A tryptophan on a loop marks this site on [ribosomal protein bS18]-alanine N-acetyltransferase from Pseudomonadota, alongside strands bearing aromatic and charged side chains.

The target sequence is: MARRPEEFTRAFSPERMMLSDISEVVALEQSVSPTPWSKTIFTDCLKAGYECWVLRSPEVFGYLIFASAAQESHLLNIAIHPDSQGRGFGSSFLEFAISLAAKEGADRLFLEVRPSNSSARALYQKKDFRFLGRRPNYYGRPAKEDALVLSLEFKPD

The starting minibinder, of 87 residues, is: MKTVRASIIEYYEKNKPMRIVIRLLVDGEIFGARIELEEDKAKITIYKGNKEIASAEVPREEVEDEEKIEKVFEKNFGMKVIPFPKR

Co-folded model of the target and the binder:
Amino acid sequence: MARRPEEFTRAFSPERMMLSDISEVVALEQSVSPTPWSKTIFTDCLKAGYECWVLRSPEVFGYLIFASAAQESHLLNIAIHPDSQGRGFGSSFLEFAISLAAKEGADRLFLEVRPSNSSARALYQKKDFRFLGRRPNYYGRPAKEDALVLSLEFKPD
Amino acid sequence: MKTVRASIIEYYEKNKPMRIVIRLLVDGEIFGARIELEEDKAKITIYKGNKEIASAEVPREEVEDEEKIEKVFEKNFGMKVIPFPKR
Repeated sequence: MARRPEEFTRAFSPERMMLSDISEVVALEQSVSPTPWSKTIFTDCLKAGYECWVLRSPEVFGYLIFASAAQESHLLNIAIHPDSQGRGFGSSFLEFAISLAAKEGADRLFLEVRPSNSSARALYQKKDFRFLGRRPNYYGRPAKEDALVLSLEFKPD
Repeated sequence: MKTVRASIIEYYEKNKPMRIVIRLLVDGEIFGARIELEEDKAKITIYKGNKEIASAEVPREEVEDEEKIEKVFEKNFGMKVIPFPKR
């Protein structure tokens, strides 16, 4: 009656970000962004009551920040640790954000994305985000790029 | 002068003025601002939740870029706006 040890896999279980997560979040941000947010920016989001969420198993391997005001929502930051990418966590976390923004009564969810980020653009198109416009030379690093502004419109009722 | 960090979103509606939604962090609370573009002016409305708490009308050219928007908020509402960093 021998059993193989079960392989440990990370689960999709979003939890509210806490101050104790911030060091791990900052380290992950530095590993995935050419223009990483500082510790102060993440702390400001928590203090402001933005929607700040993490994925843990048990260390942080993903985070999500969005803000809602005036019946609009803005996806400010979403990241999955490189070692966990390509496993559907980004898609699941985005769907979680969409569901929360809709539940909070937002009319739409906005985001910006680099034209060169083909994988993110494919994901957003698959989730029915639509193009609204460009912001010229919005991103400065690693190279100048426009931002594509995308939105997902929520249906009333 | 009160310094606030904001999320600035610009978007278009076909055949209609562009709207700019700005999220403000004021003393640990989130407020909203809408900038509605008309032919020659812009209407700026500050919200807390669903409730309008302040407004101003300015010439449309005074809100045509982020630097000008920051000046308008300082002049009309006494707010020094700092956008969230681009990612």

Every structure and outcome here is a structural model's prediction, plausible but untested by experiment.

The binder's strands lie against the target's Tyr50, Glu72, His74 and Phe110, while its tail meets that tryptophan, Trp37. Each design edits the incumbent, the best binder so far, and is compared with it.

Problem: What does serine in place of Val21 do on the binder's second strand?

Solution: It is expected to enhance affinity, and this design becomes the incumbent. Valine rests against target Glu72, whereas serine hydrogen-bonds to it. A hydroxyl probably suits that carboxylate better than a hydrocarbon does.

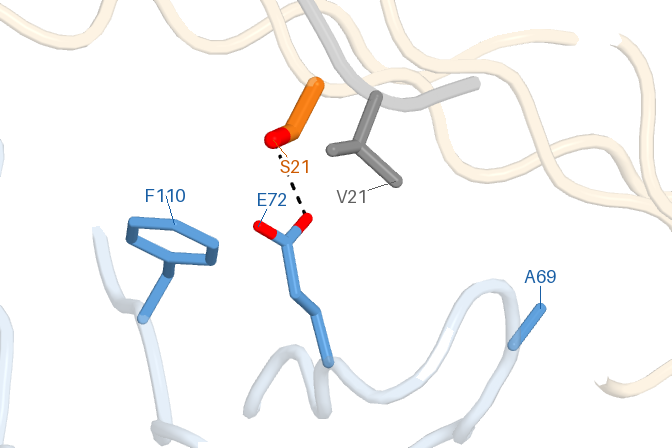
Serine (orange) in place of Val21 (gray), with target Ala69, Glu72 and Phe110 in blue. Throughout, dashed lines are the polar contacts of just the one model drawn; the text counts only contacts that most of the models share.

Problem: How does valine in place of Ile30 fare in a binder loop?

Solution: It ranks about level, so isoleucine stays. The shorter side chain gives up target Ala48 and Gly49 but still reaches Tyr50, suggesting that those two contacts add little.

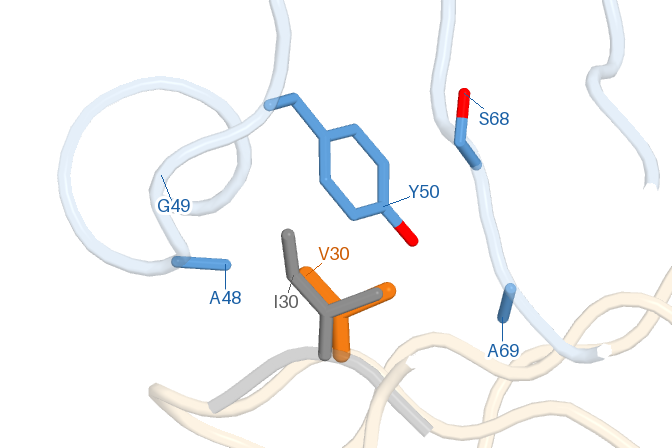
Valine in place of Ile30, beside target Ala48, Gly49 and Tyr50.

Problem: What follows from asparagine in place of Tyr11, on the first strand, with threonine in place of Asn50, in a loop?

Solution: The design ranks far lower. In the incumbent, Tyr11 lies against target Phe110 and Leu132, and Asn50 hydrogen-bonds to the backbone of target Ala70 and Gln71. The edited binder cannot be placed reliably, so its contacts are unknown and neither edit can be singled out.

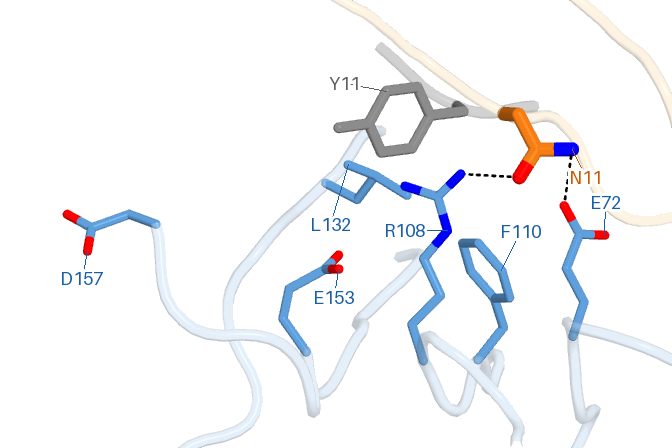
Asparagine in place of Tyr11, with target Phe110 and Leu132.

Problem: What about arginine in place of Leu24, on the second strand?

Solution: The edit is computed to be neutral and is not kept. Both residues hydrogen-bond to target Tyr50 through their backbone, which may be why the side chain makes little difference.

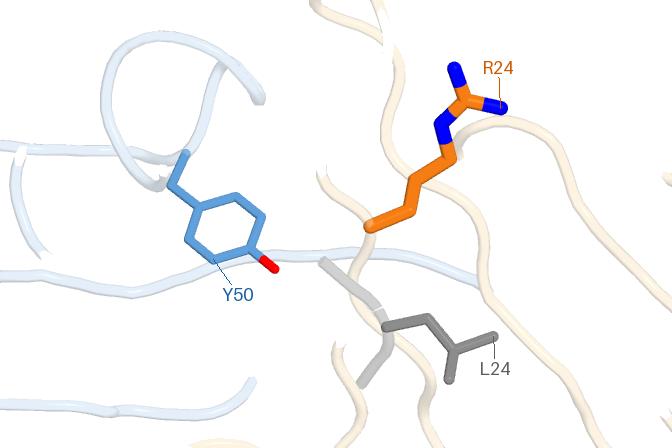
Arginine in place of Leu24, near target Tyr50.

Problem: Suppose the binder takes lysine in place of Ser21 and leucine in place of Asn50. Where does it rank?

Solution: Far lower, with no dependable model of the complex. Leucine cannot make asparagine's side-chain hydrogen bonds, and lysine may be too long for serine's spot beside target Glu72, but both explanations are conjecture.

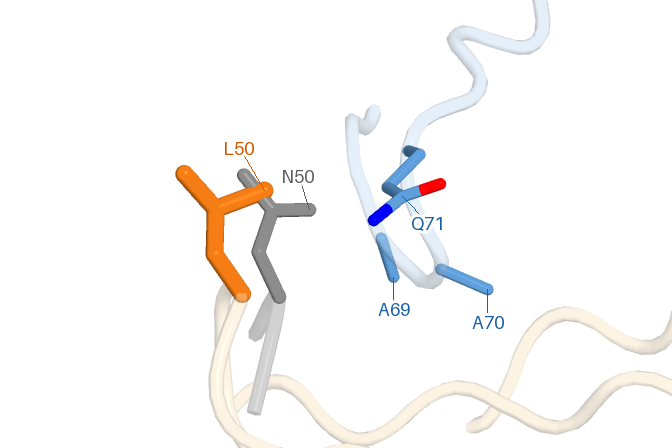
Leucine in place of Asn50, with target Ala69, Ala70 and Gln71.

Problem: What is the effect of aspartate in place of Ser7, on the first strand?

Solution: Predicted affinity is about unchanged, and the incumbent stands. Serine only grazes the target here. Aspartate forms a salt bridge with target Arg135 but also approaches the negative Glu112, so attraction and repulsion may cancel.

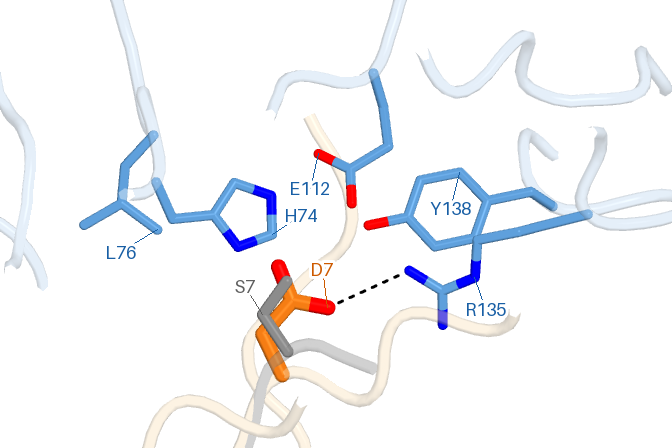
Aspartate in place of Ser7, among target His74, Glu112 and Arg135.

Problem: How does the binder respond to arginine in place of Ser21 with tyrosine in place of Asn50?

Solution: The pair is computed to be unfavorable. Bulky residues replace compact ones that hydrogen-bond to target Ala70, Gln71 and Glu72. Crowding is possible, but the binder's placement is too uncertain to show it.

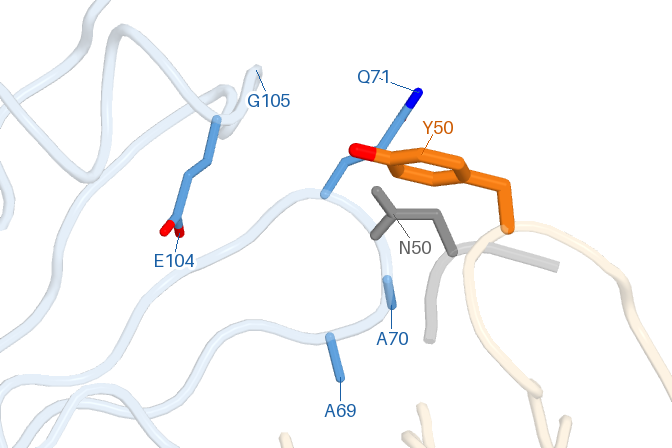
Tyrosine in place of Asn50, with target Ala69, Ala70 and Gln71.

Problem: What happens with valine in place of Tyr11, on the first strand?

Solution: This is expected to enhance affinity greatly, and it is carried forward. Valine keeps contact with target Phe110 and releases Leu132. Elsewhere, binder Ser21 gains a hydrogen bond to target His74, and binder Leu25 a backbone one to target Tyr50. A compact, strand-favoring hydrophobe may let the sheet settle more snugly.

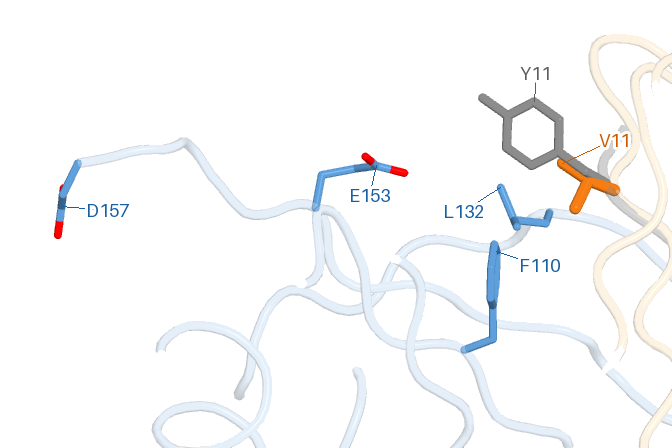
Valine in place of Tyr11, facing target Phe110 and Leu132.

Problem: What comes of alanine in place of Leu25, on the second strand, plus threonine in place of Ile30?

Solution: Together they are expected to reduce affinity sharply. Leucine covers target Asp44, Cys45 and Tyr50, but alanine reaches only Tyr50. Threonine merely brushes target Gly49 and Tyr50, where isoleucine nestles. Lost hydrophobic packing is the likely cost, though each edit's share is unknown.

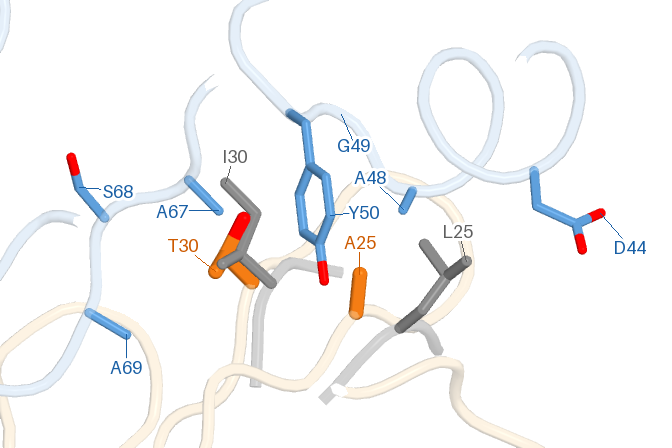
Alanine in place of Leu25 and threonine in place of Ile30, around target Asp44, Gly49 and Tyr50.

Problem: In the binder's tail, how does phenylalanine in place of Pro85 compare?

Solution: It ranks far lower. Proline fits against target Trp37 and Ile41, with a backbone hydrogen bond to Trp37. Phenylalanine touches target Trp37 and Tyr138 but loses both Ile41 and that bond. Proline's rigid ring probably holds the tail in a suitable shape.

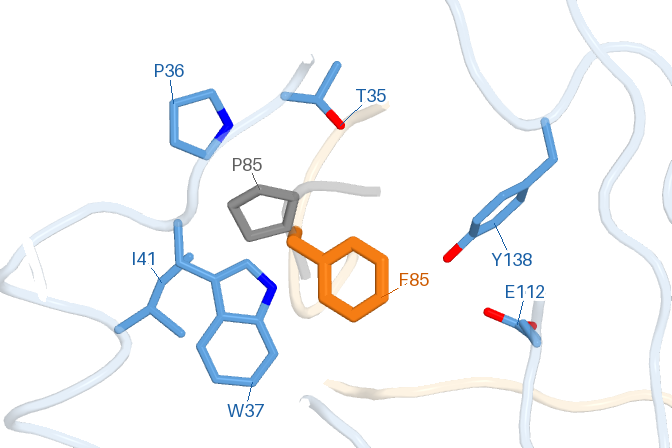
Phenylalanine in place of Pro85, with target Trp37, Ile41 and Tyr138.

Problem: What do tyrosine in place of Arg19 and isoleucine in place of Arg23 do on the second strand?

Solution: The design ranks higher and takes over as incumbent. Arg19 forms a salt bridge with target Glu72 but sits near the target's positive Arg108; tyrosine hydrogen-bonds to Glu72 without that repulsion. Isoleucine gives up a hydrogen bond to the backbone of target Ala69, while extending the packing to target Tyr50 and Ser68. Either edit, or both, could be responsible.

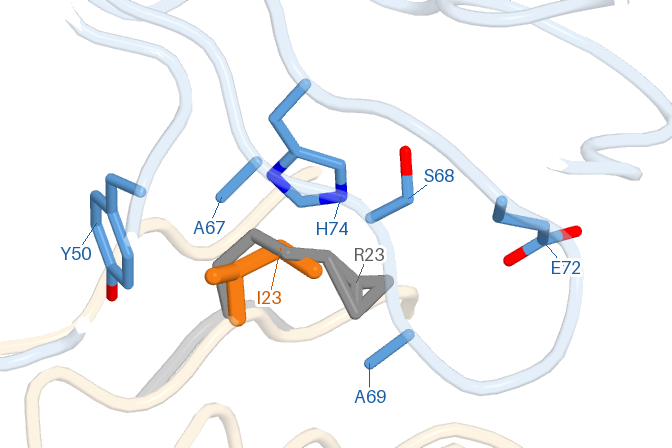
Isoleucine in place of Arg23, with target Tyr50, Ala67, Ser68, Ala69 and His74.

Problem: Where does proline in place of Ile9, on the first strand, leave the binder?

Solution: It ranks lower. Proline retains target His74 and Phe110 but no longer reaches Glu112. It also lacks a backbone amide hydrogen, which may unsettle the strand.

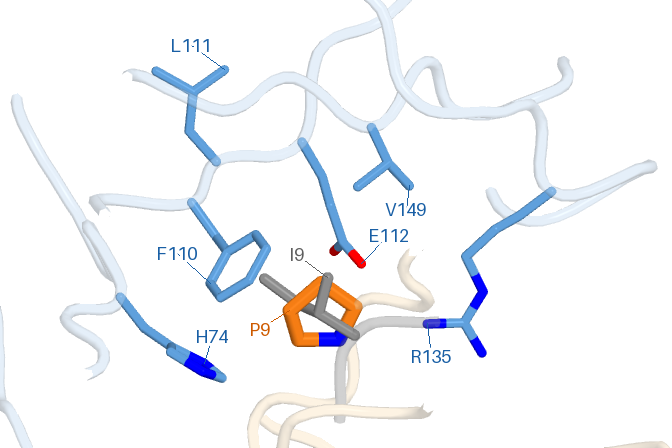
Proline in place of Ile9, near target His74, Phe110 and Glu112.

Problem: What does serine in place of Gly28 mean for its loop?

Solution: The ranking scarcely moves, and glycine remains. Glycine's backbone hydrogen bond with target Lys47 disappears, but binder Asp27 forms one with target Ala48, perhaps in compensation.

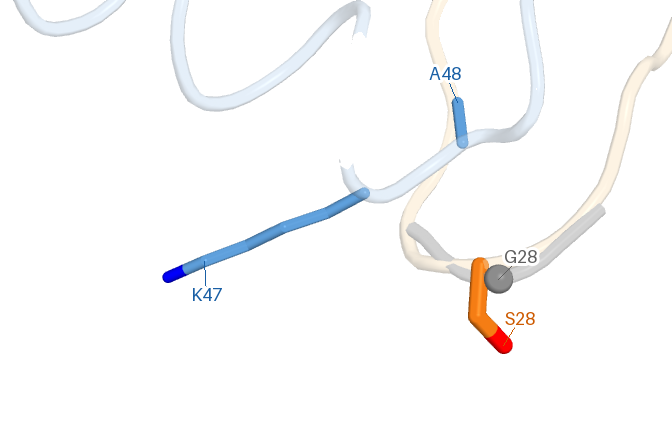
Serine in place of Gly28, beside target Lys47 and Ala48.

Problem: How does isoleucine in place of Lys86 fare in the tail?

Solution: It is expected to reduce affinity. Local contacts do not explain this, since both residues lie against target Tyr138 and Tyr139 and make a backbone hydrogen bond to Thr35. Farther off, binder Leu24 and Leu25 lose their backbone bonds to target Tyr50, which might contribute.

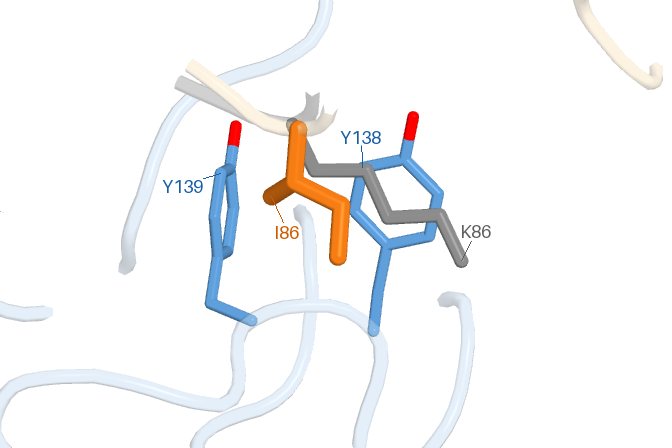
Isoleucine in place of Lys86, with target Tyr138 and Tyr139.

Problem: What about histidine in place of Asn50, as a single loop edit?

Solution: It is computed to be unfavorable. Histidine still touches target Gln71 but drops asparagine's hydrogen bonds to the backbone of Ala70 and Gln71. Binder Gly49 also loses its bond to target Ala70. The small amide seems to fit this target loop better than a ring does.

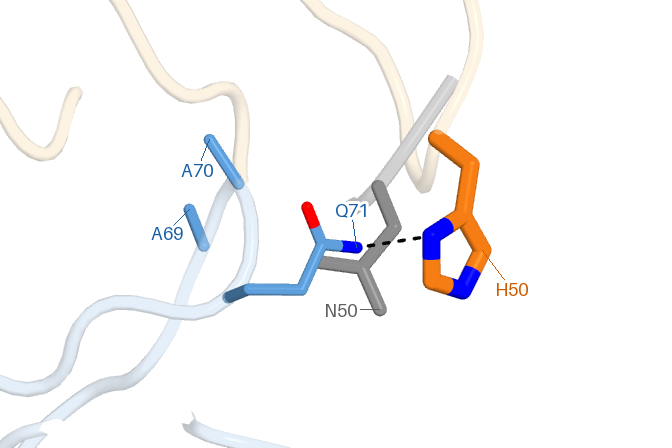
Histidine in place of Asn50, near target Ala69, Ala70 and Gln71.

Problem: What results from lysine in place of Glu10, on the first strand?

Solution: Predicted affinity holds steady, and so does the incumbent. Glutamate only skims target Arg135 and Val149, and lysine only Val149, so the charge here probably counts for little.

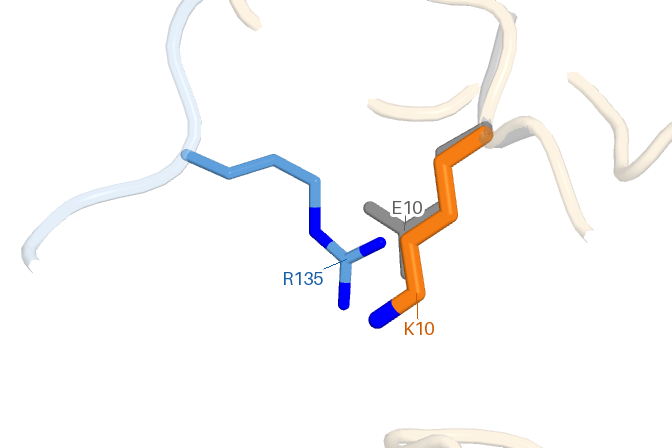
Lysine in place of Glu10, with target Arg135.

The best design overall ranks far higher than the start. It carries valine in place of Tyr11, tyrosine in place of Arg19, serine in place of Val21 and isoleucine in place of Arg23.

Its sequence is: MKTVRASIIEVYEKNKPMYISIILLVDGEIFGARIELEEDKAKITIYKGNKEIASAEVPREEVEDEEKIEKVFEKNFGMKVIPFPKR

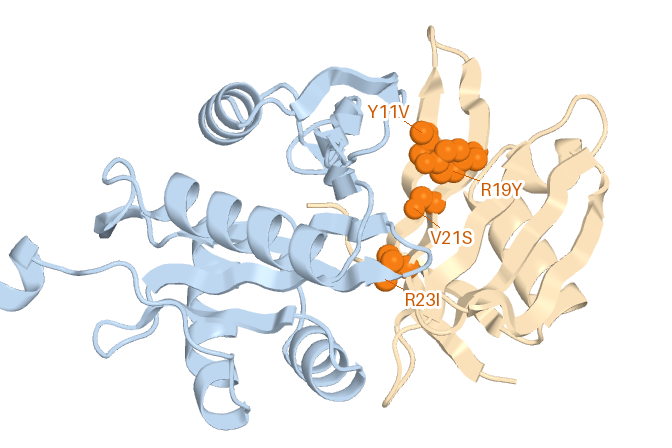
The whole final complex, with the target pale blue, the binder pale orange and side chains that differ from the start as orange spheres.

What, then, does this target want? The predictions favor aliphatic side chains against its rings: binder Ile9 and Val11 on target Phe110, and binder Ile23, Leu25 and Ile30 around target Tyr50, with valine also tolerated at position 30. They favor hydrogen-bonding partners along target Ala70 to Glu72, namely the binder's compact Ser21 and Asn50, and Tyr19 as tested together with Ile23. In the binder's tail, they prefer Pro85 against target Trp37, followed by lysine rather than isoleucine.

Binder positions 7, 10, 24 and 28 tolerate the edits tried. The predictions argue against tyrosine at 11, proline at 9, phenylalanine at 85, replacing Asn50, and trimming Leu25 and Ile30 together. Long, positive side chains at 21 are also suspect, although they appear only alongside edits at 50.